The target, a group-specific protein from the Bacillus cereus group: MTKQETMTKQEKVLMDLVKKNGEGLTIDVLSSLSYEAGNYNYDSPKFIEAHIVYSIAIENKYFDYHEESQKVYLKK

The starting design, a 91-residue minibinder: MSKEERLKEVLREVLAKLKERGYNISLEEVLNLFSSGSEPTGKIKIGELQAYSKDNAYSFGMRVKDKVLVVLIYLPKPGVPPRVKIIELPQ

Here is the predicted structure of the unmutated complex.
């Protein structure tokens, strides 16, 4: 059996956001961009986008998260 | 230690910190919101708490005037320190 790492839908959304808008954006800016794009249910409280962005970034799987500044970079 | 007990420890610390800021939030209320499993919708009303959790992340938000005070909690595997971030977002 071969294990293959695949991105979830939410991980792909964040990856696309970072690639489109550039590295070094903060959690709150990325959350706002995702919310305005309607990537998650736009009737949801805005903090749900922040929860999603934070939970993905902090795992350091696909992103390099700088905790003090809240800035998100692509992982090399 | 169980993930529930680790979450309770983190929450006790965070809620004590918020109490120093003037926010008196019940530990039981936050725990009940996480256990309900419902996904919150709409704006957070004055005096209301909303919570969301998935996998290893737990978040709750509280309305403060025209902003939402958001607590973001990440509980990785046992033995790895939990991570906590408090931010403010426009509603």

The site is mostly helical, and the binder covers it with four strands and a loop. At one end, the loop meets the target's D43 and P45. The middle presents the target's F47, I48, A50, H51 and Y54, a largely aromatic and nonpolar stretch, followed by I58. Around the edges sit polar target residues, including D28, K46, S55, E59, E67 and Q70.

Every structure and every change in binding here comes from computation, not measurement. Each mutant is made from and compared with the working design, meaning the best one so far.

## Mutant 1: Q50N

The binder's Q50, on strand 1, rests against the target's F47. Is binding preserved, improved or reduced following Q50N?

Result: Reduced sharply in the prediction, with no reliable bound arrangement. Asparagine keeps glutamine's amide but is one carbon shorter, so the position may need the extra reach to meet the target's ring.

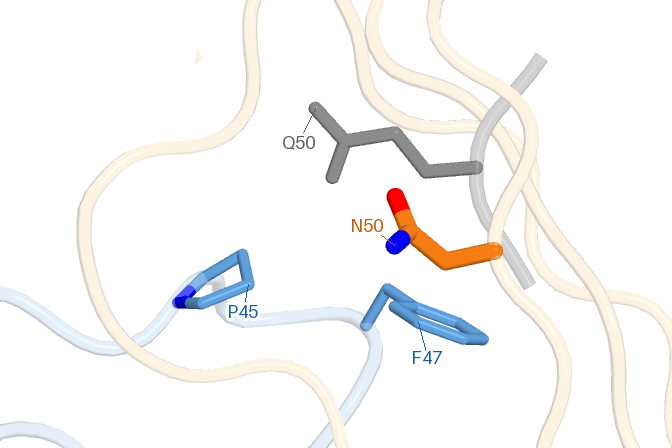
Q50N beside the target's P45 and F47, with the old side chain in gray, the new one in orange and target residues in blue. In every panel, a dashed line is a polar contact in that particular model; the text goes by what most predictions agree on, which may be fewer bonds.

## Mutant 2: Q50E and I87Y

Here the binder's Q50, against the target's F47, becomes an acid. Its I87, on strand 4, only grazes the target's A50 and Q70 and becomes aromatic. Do Q50E and I87Y do anything to binding at all?

Result: Yes, they are predicted to weaken it greatly, and the binder cannot be placed with confidence. A charge beside a nonpolar ring could be costly, as could tyrosine's bulk, but the two effects can't be separated.

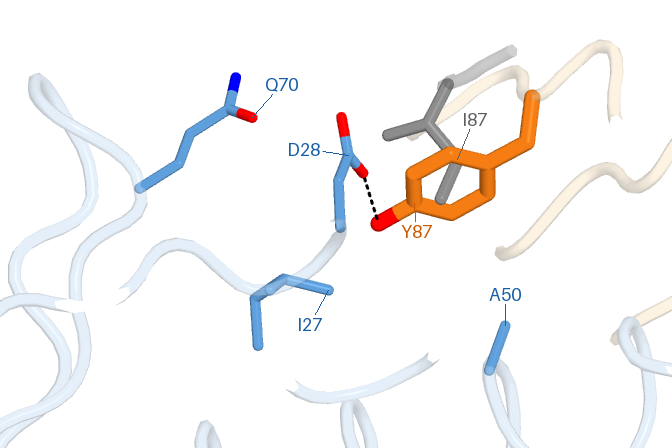
I87Y with the target's I27, D28, A50 and Q70.

## Mutant 3: L72Y and R83M

The binder's L72, on strand 3, sits against the target's A50 and Y54. Its R83, on strand 4, touches the target's I58 and forms a salt bridge with E67. Would L72Y and R83M help or hurt the interaction?

Result: Hurt, badly, according to the model, which finds no convincing complex. Tyrosine may crowd the space leucine fills, and methionine cannot make a salt bridge. Either could be responsible.

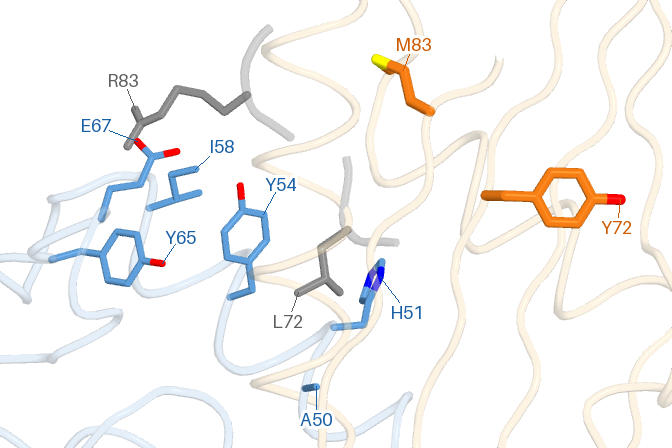
L72Y and R83M near the target's A50, Y54, I58 and E67.

## Mutant 4: Q50W and A57L

Two binder side chains grow: Q50, which leans on the target's F47, and A57 on strand 2, which only brushes the target's H51 and S55. How do Q50W and A57L rate as a modification?

Result: Very harmful to predicted binding, most likely, and the docking is uncertain. Tryptophan may be too large for glutamine's spot, though the leucine could share the blame.

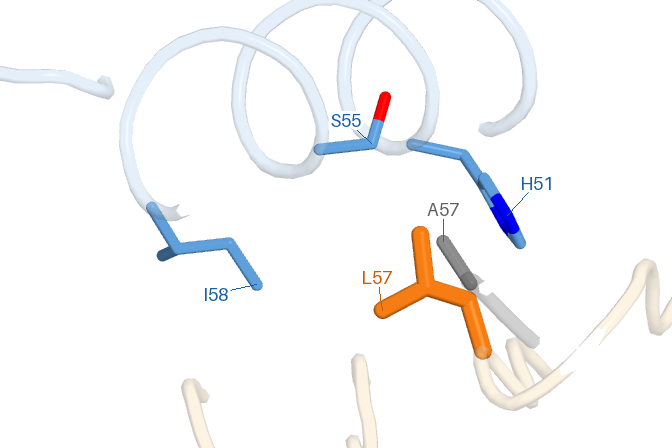
A57L with the target's H51, S55 and I58.

## Mutant 5: K85L

On strand 4, the binder's K85 lies against the target's Y54 and Q70. Does K85L preserve, improve or reduce binding?

Result: Predicted binding improves greatly, and K85L enters the working design. Leucine keeps both contacts and adds the target's I27, while the binder's I87 now meets the target's D28. Lysine has no salt bridge here, so a well-fitting nonpolar side chain probably packs better and avoids the cost of partly burying a charge.

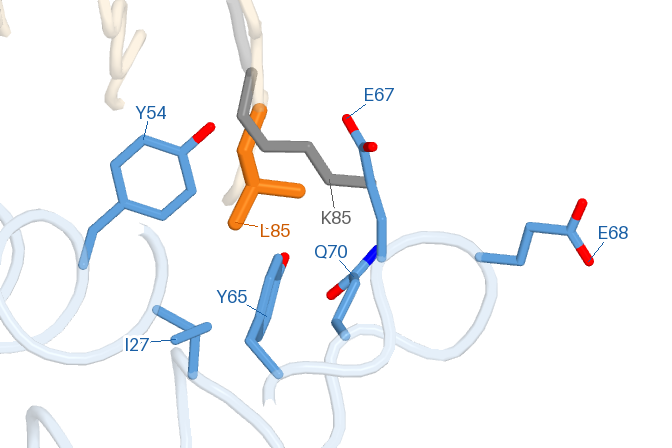
K85L among target residues including I27, Y54 and Q70.

## Mutant 6: A57H and M62L

The binder's A57 scarcely reaches the target's H51 and S55, and its M62, also on strand 2, makes no lasting contact with the target. Do A57H and M62L change binding at all?

Result: Yes, they strengthen it in the model, and both join K85L in the working design. The new H57 rests on the target's S55 and hydrogen bonds to S55 and E59, while the binder's I44 gains the target's P45. Since L62 still has no steady partner, histidine's pairing with this polar edge is the likelier cause, though neither swap is tested alone.

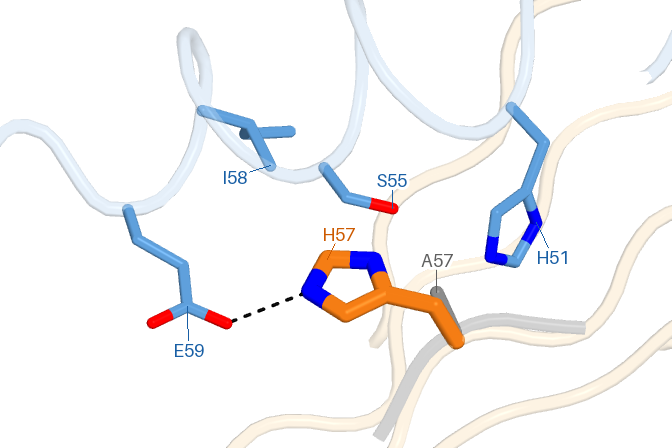
A57H with the target's H51, S55, I58 and E59.

## Mutant 7: I44M and F60H

In the binder's loop, I44 touches the target's P45 and F47. The binder's F60, on strand 2, just grazes that same F47. Would I44M and F60H help or hurt?

Result: Hurt. Computed binding falls steeply, and no trustworthy pose emerges. Flexible methionine may anchor the loop less well, or histidine may disturb the binder's own packing.

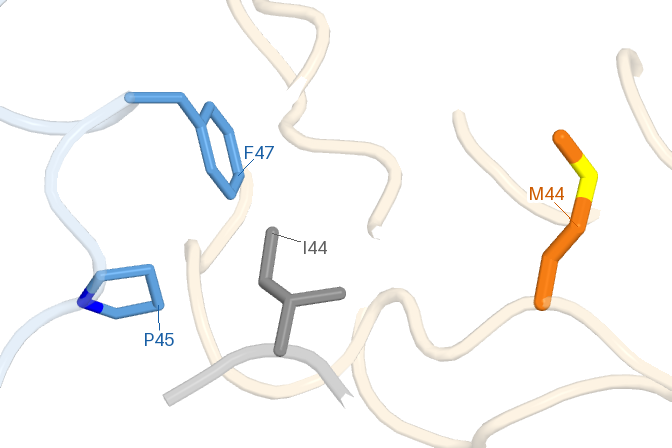
I44M beside the target's P45 and F47.

## Mutant 8: L85I

The binder's L85 contacts the target's I27, Y54 and Q70. How would you rate L85I, which simply moves the side chain's branch closer to the backbone?

Result: Harmful, most likely, with a large predicted loss. Isoleucine touches the same residues, and the binder's R83 even adds packing against the target's E67, so the contacts don't explain the drop. Leucine's exact shape may matter as well as its nonpolar character.

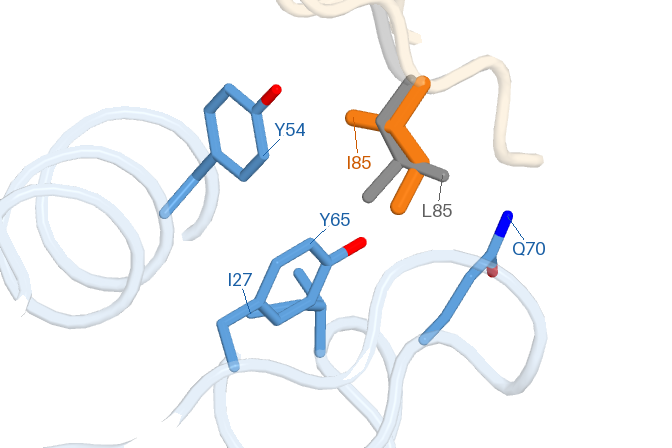
L85I with the target's I27, Y54, Y65 and Q70.

## Mutant 9: H57Q and S59Q

The binder's H57 hydrogen bonds to the target's S55 and E59. Its strand 2 neighbor S59 sits against the target's F47 and H51, hydrogen bonding to the latter. Is binding preserved, improved or reduced after H57Q and S59Q?

Result: Much reduced, by prediction, and the binder's placement becomes unclear. Glutamine can make hydrogen bonds too, but it may be too long for serine's space or too flexible to stand in for histidine.

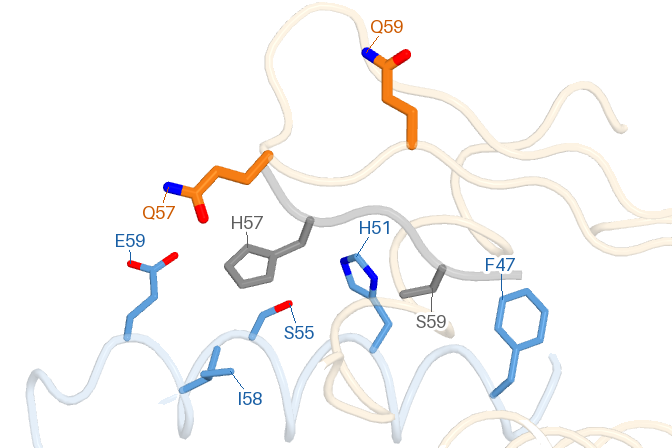
H57Q and S59Q near the target's F47, H51, S55 and E59.

## Mutant 10: I87M

The binder's I87 rests against the target's D28 at the edge of the site. Does I87M do anything to binding?

Result: Not really, it's neutral in the prediction, and the working design keeps I87. Methionine holds on to the target's D28 and also reaches I27. The position seems to have some room for variation, but an added contact need not be a gain.

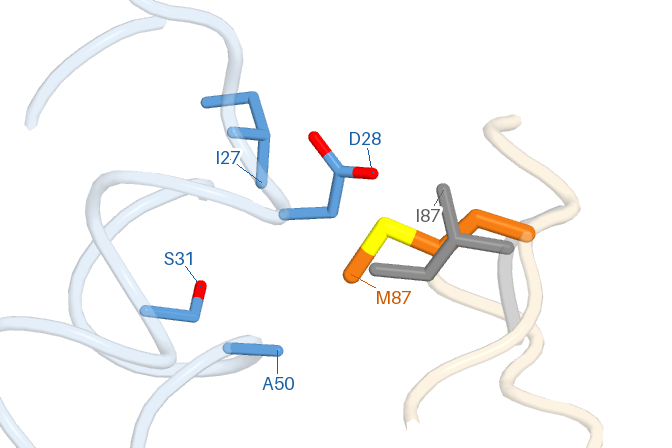
I87M with the target's I27, D28, S31 and A50.

## Mutant 11: S59M and L72T

The binder's S59 touches the target's F47 and hydrogen bonds to H51, while its L72 lies against the target's A50, H51 and Y54. Would S59M and L72T help or hurt the interaction?

Result: Hurt, with far weaker binding expected and no dependable model of the complex. Methionine gives up serine's hydroxyl, and threonine offers less nonpolar surface than leucine. Either may undermine the middle of the interface.

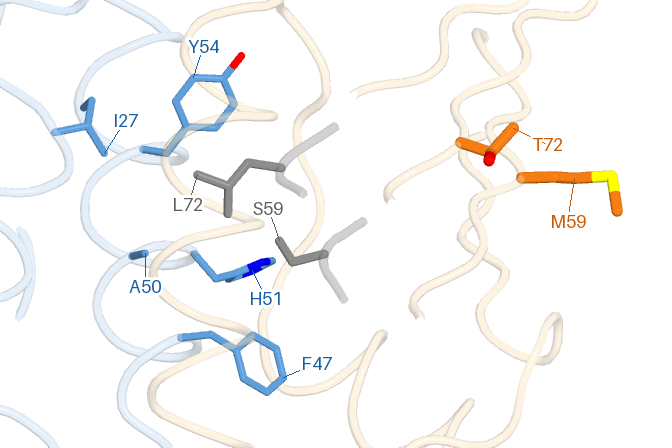
S59M and L72T near the target's F47, A50, H51 and Y54.

## Mutant 12: P40I and L89K

In the binder's loop, P40 nestles against the target's P45, F47 and I48. Its L89, on strand 4, touches the target's D28 and K46. How do P40I and L89K rate?

Result: Harmful, most likely, as predicted binding drops. K89 makes a salt bridge with the target's D28 and hydrogen bonds to that residue's backbone and to S31 and S32. The binder's K43 also gains a hydrogen bond to the target's Y35.

However, I40 misses the target's F47, the binder's H57 loses its hydrogen bond to the target's S55, and the binder's Y74 leaves the target's E59. These losses may outweigh new polar contacts that have to compete with water.

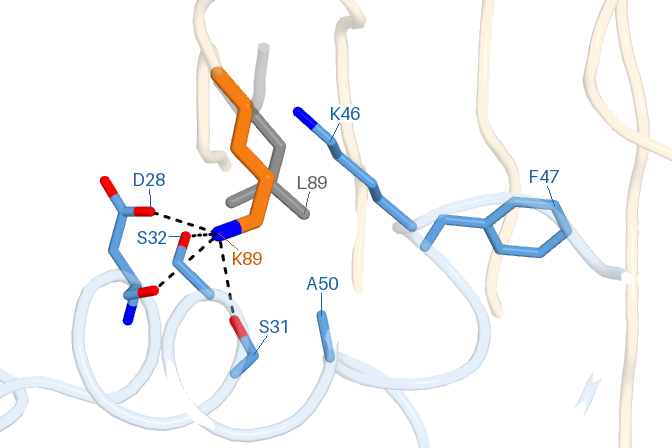
L89K among target residues including D28, S31, S32 and K46.

## Mutant 13: H57V and S59M

The binder's H57 hydrogen bonds to the target's S55 and E59, and its S59 to the target's H51. Is binding preserved, improved or reduced when H57V and S59M make both nonpolar?

Result: Reduced, in the model. V57 touches the target's H51, Y54 and S55, with a backbone hydrogen bond to H51, and M59 lies against the target's F47, I48 and H51. The old side-chain hydrogen bonds are gone, and the extra packing apparently doesn't make up for them.

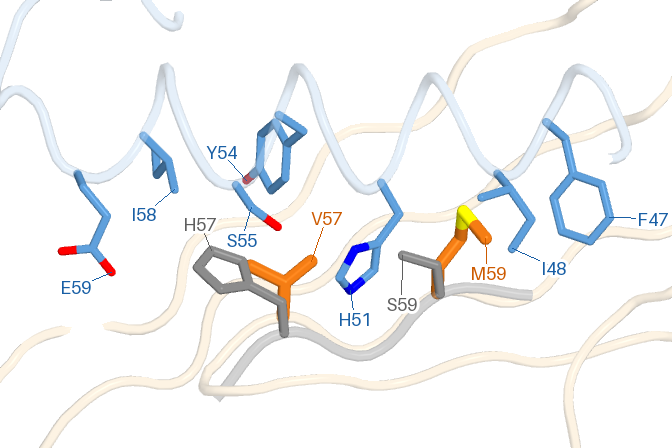
H57V and S59M near the target's F47, I48, H51, Y54, S55 and E59.

## Mutant 14: G42L

The binder's G42 links the loop to the target's D43 through a hydrogen bond between the two backbones. Does G42L affect binding at all?

Result: Yes, it is predicted to weaken it. L42 makes no steady contact with the target. The binder's P40 and I44 both lose the target's P45, which its Q50 picks up, and P40 also loses the target's F47. Glycine probably allows a loop shape that leucine cannot easily adopt.

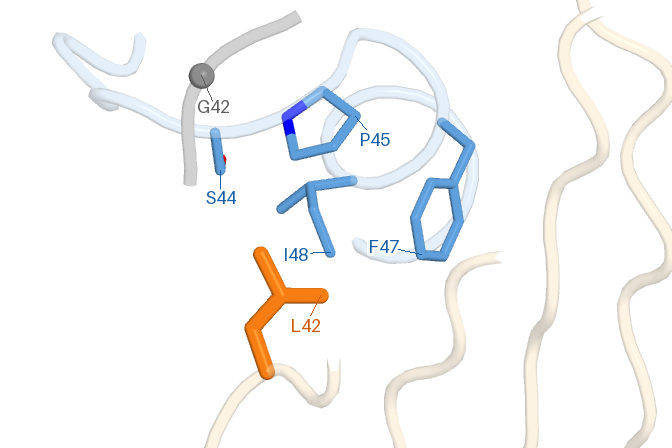
G42L with the target's S44, P45, F47 and I48.

## Mutant 15: Y52H

On strand 1, the binder's Y52 spans the target's F47, I48 and H51. Would Y52H help or hurt?

Result: Hurt, and the computed loss is large. Histidine keeps only the target's H51, and the binder's P40 comes away from the target's P45, F47 and I48. The larger tyrosine ring seems both to cover this nonpolar patch and to help seat the loop.

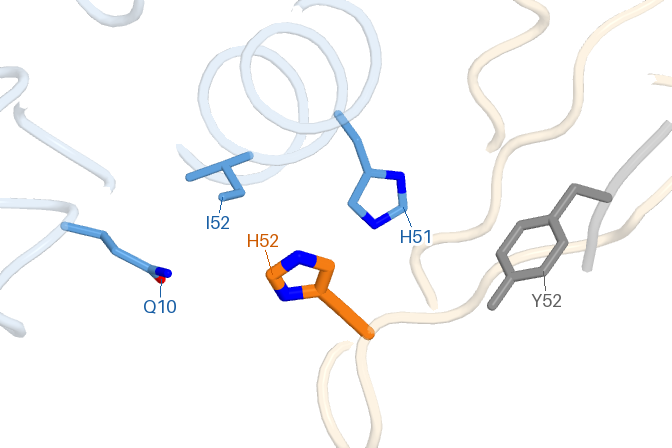
Y52H with the target's Q10, H51 and I52.

## Mutant 16: Y74W

The binder's Y74, on strand 3, leans on the target's I58 and E59. How does Y74W rate as a modification?

Result: Neutral, most likely. Predicted binding is about the same, so Y74 stays. Tryptophan meets the same target residues, which suggests that either aromatic face will serve and extra size adds little.

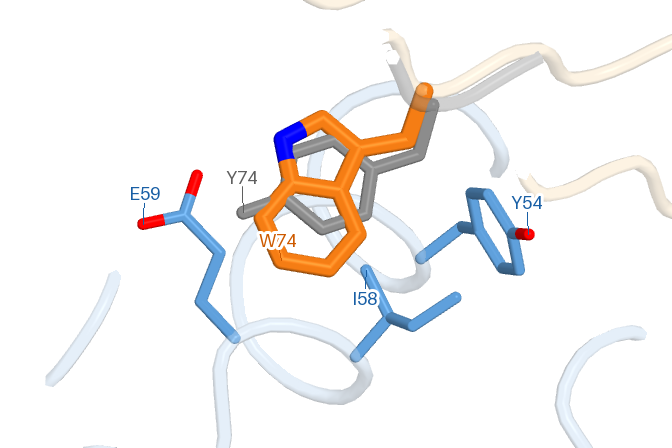
Y74W beside the target's Y54, I58 and E59.

## Mutant 17: Y52T

This swap replaces the binder's Y52, which covers the target's F47, I48 and H51, with a short, branched side chain that also carries a hydroxyl. Is binding preserved, improved or reduced following Y52T?

Result: Greatly reduced in the prediction, with no credible pose to inspect. Threonine presumably cannot span the patch. Together with Y52H, this points to a need for a broad aromatic surface.

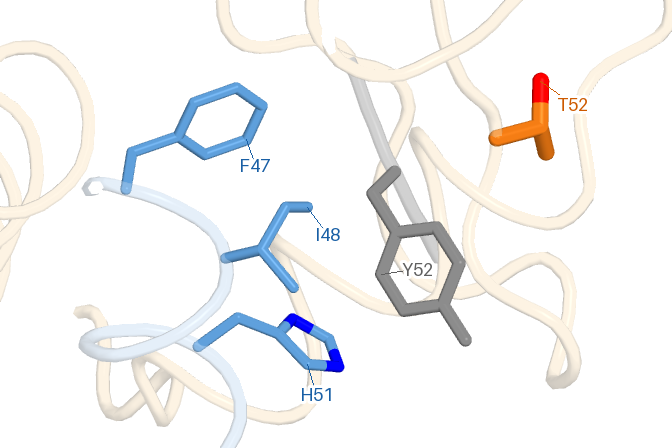
Y52T with the target's F47, I48 and H51.

## Mutant 18: L72N

The binder's L72 fits against the target's A50, H51 and Y54. Does L72N, similar in size but polar, do anything to binding?

Result: Yes, it severely weakens modelled binding and leaves the binder's position in doubt. An amide here would probably shed water without finding good partners in return. Unlike the earlier paired swaps, this one shows that position 72 matters on its own.

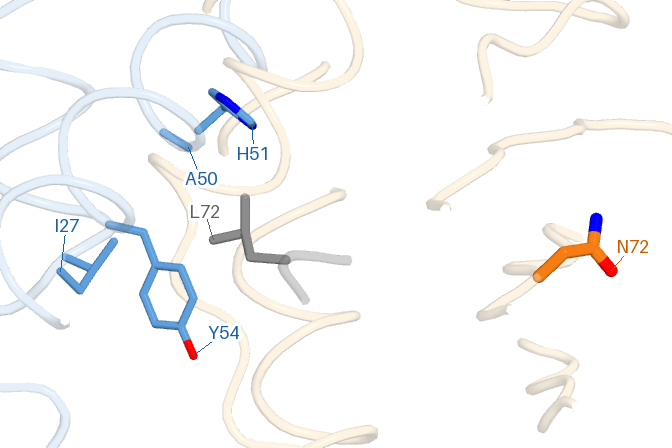
L72N with the target's I27, A50, H51 and Y54.

## Mutant 19: P40F and F60W

The binder's P40 contacts the target's P45, F47 and I48, while its F60 only skims the target's F47. Would the larger rings of P40F and F60W help or hurt?

Result: Hurt, the prediction says. F40 finds no lasting contact, and W60 still hardly reaches the target's F47. The binder's G42 loses its hydrogen bond to the target's D43, and its I44 leaves the target's P45 and F47. Despite scattered new contacts elsewhere, a displaced loop is the likely problem, though either swap could contribute.

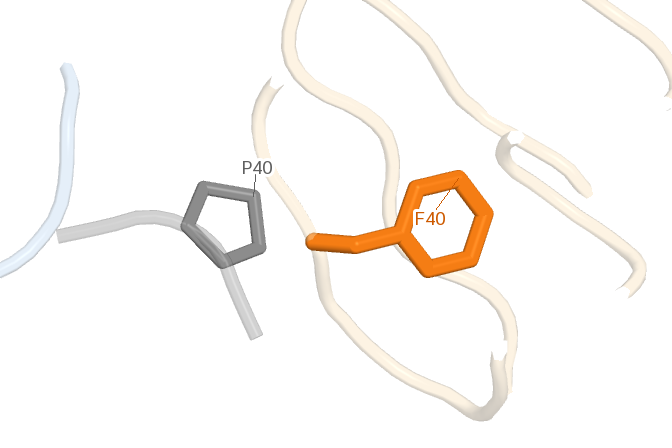
P40F, with no target residue close enough to be drawn.

## What this target wants

The overall best design is mutant 6, which carries K85L, A57H and M62L and is predicted to bind far better than the start, with a confidently modelled interface.

Its sequence: MSKEERLKEVLREVLAKLKERGYNISLEEVLNLFSSGSEPTGKIKIGELQAYSKDNHYSFGLRVKDKVLVVLIYLPKPGVPPRVLIIELPQ

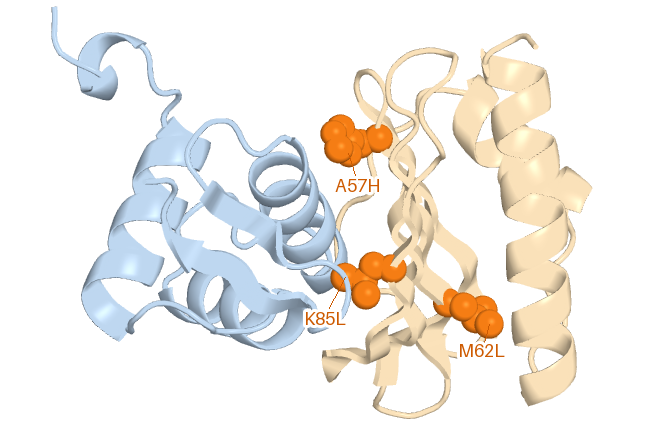
The whole final complex, with the target in pale blue, the binder in pale orange and the side chains that differ from the start as orange spheres.

The predictions favor a closely fitted, largely nonpolar center. On the binder, that means tyrosine at 52 over the target's F47, I48 and H51, leucine at 72 against the target's A50, H51 and Y54, and leucine at 85 against the target's I27, Y54 and Q70. The binder's Q50 also matters beside the target's F47. Single swaps support each of these choices, and even the conservative Q50N and L85I are costly.

The models also favor keeping the binder's loop seated, with glycine at 42 bonding to the target's D43 backbone and P40 and I44 on either side. Polar side chains appear useful where they have partners: the binder's H57 with the target's S55 and E59, its S59 with the target's H51, and its R83 with the target's E67. Apart from G42, the evidence for these loop and polar positions comes from paired swaps and is less certain.

There is some freedom at the binder's edges, where tryptophan at 74 and methionine at 87 make little predicted difference. The predictions argue against smaller or more polar residues in the nonpolar center, bulky ones in the loop, and trading established hydrogen bonds for extra contacts elsewhere.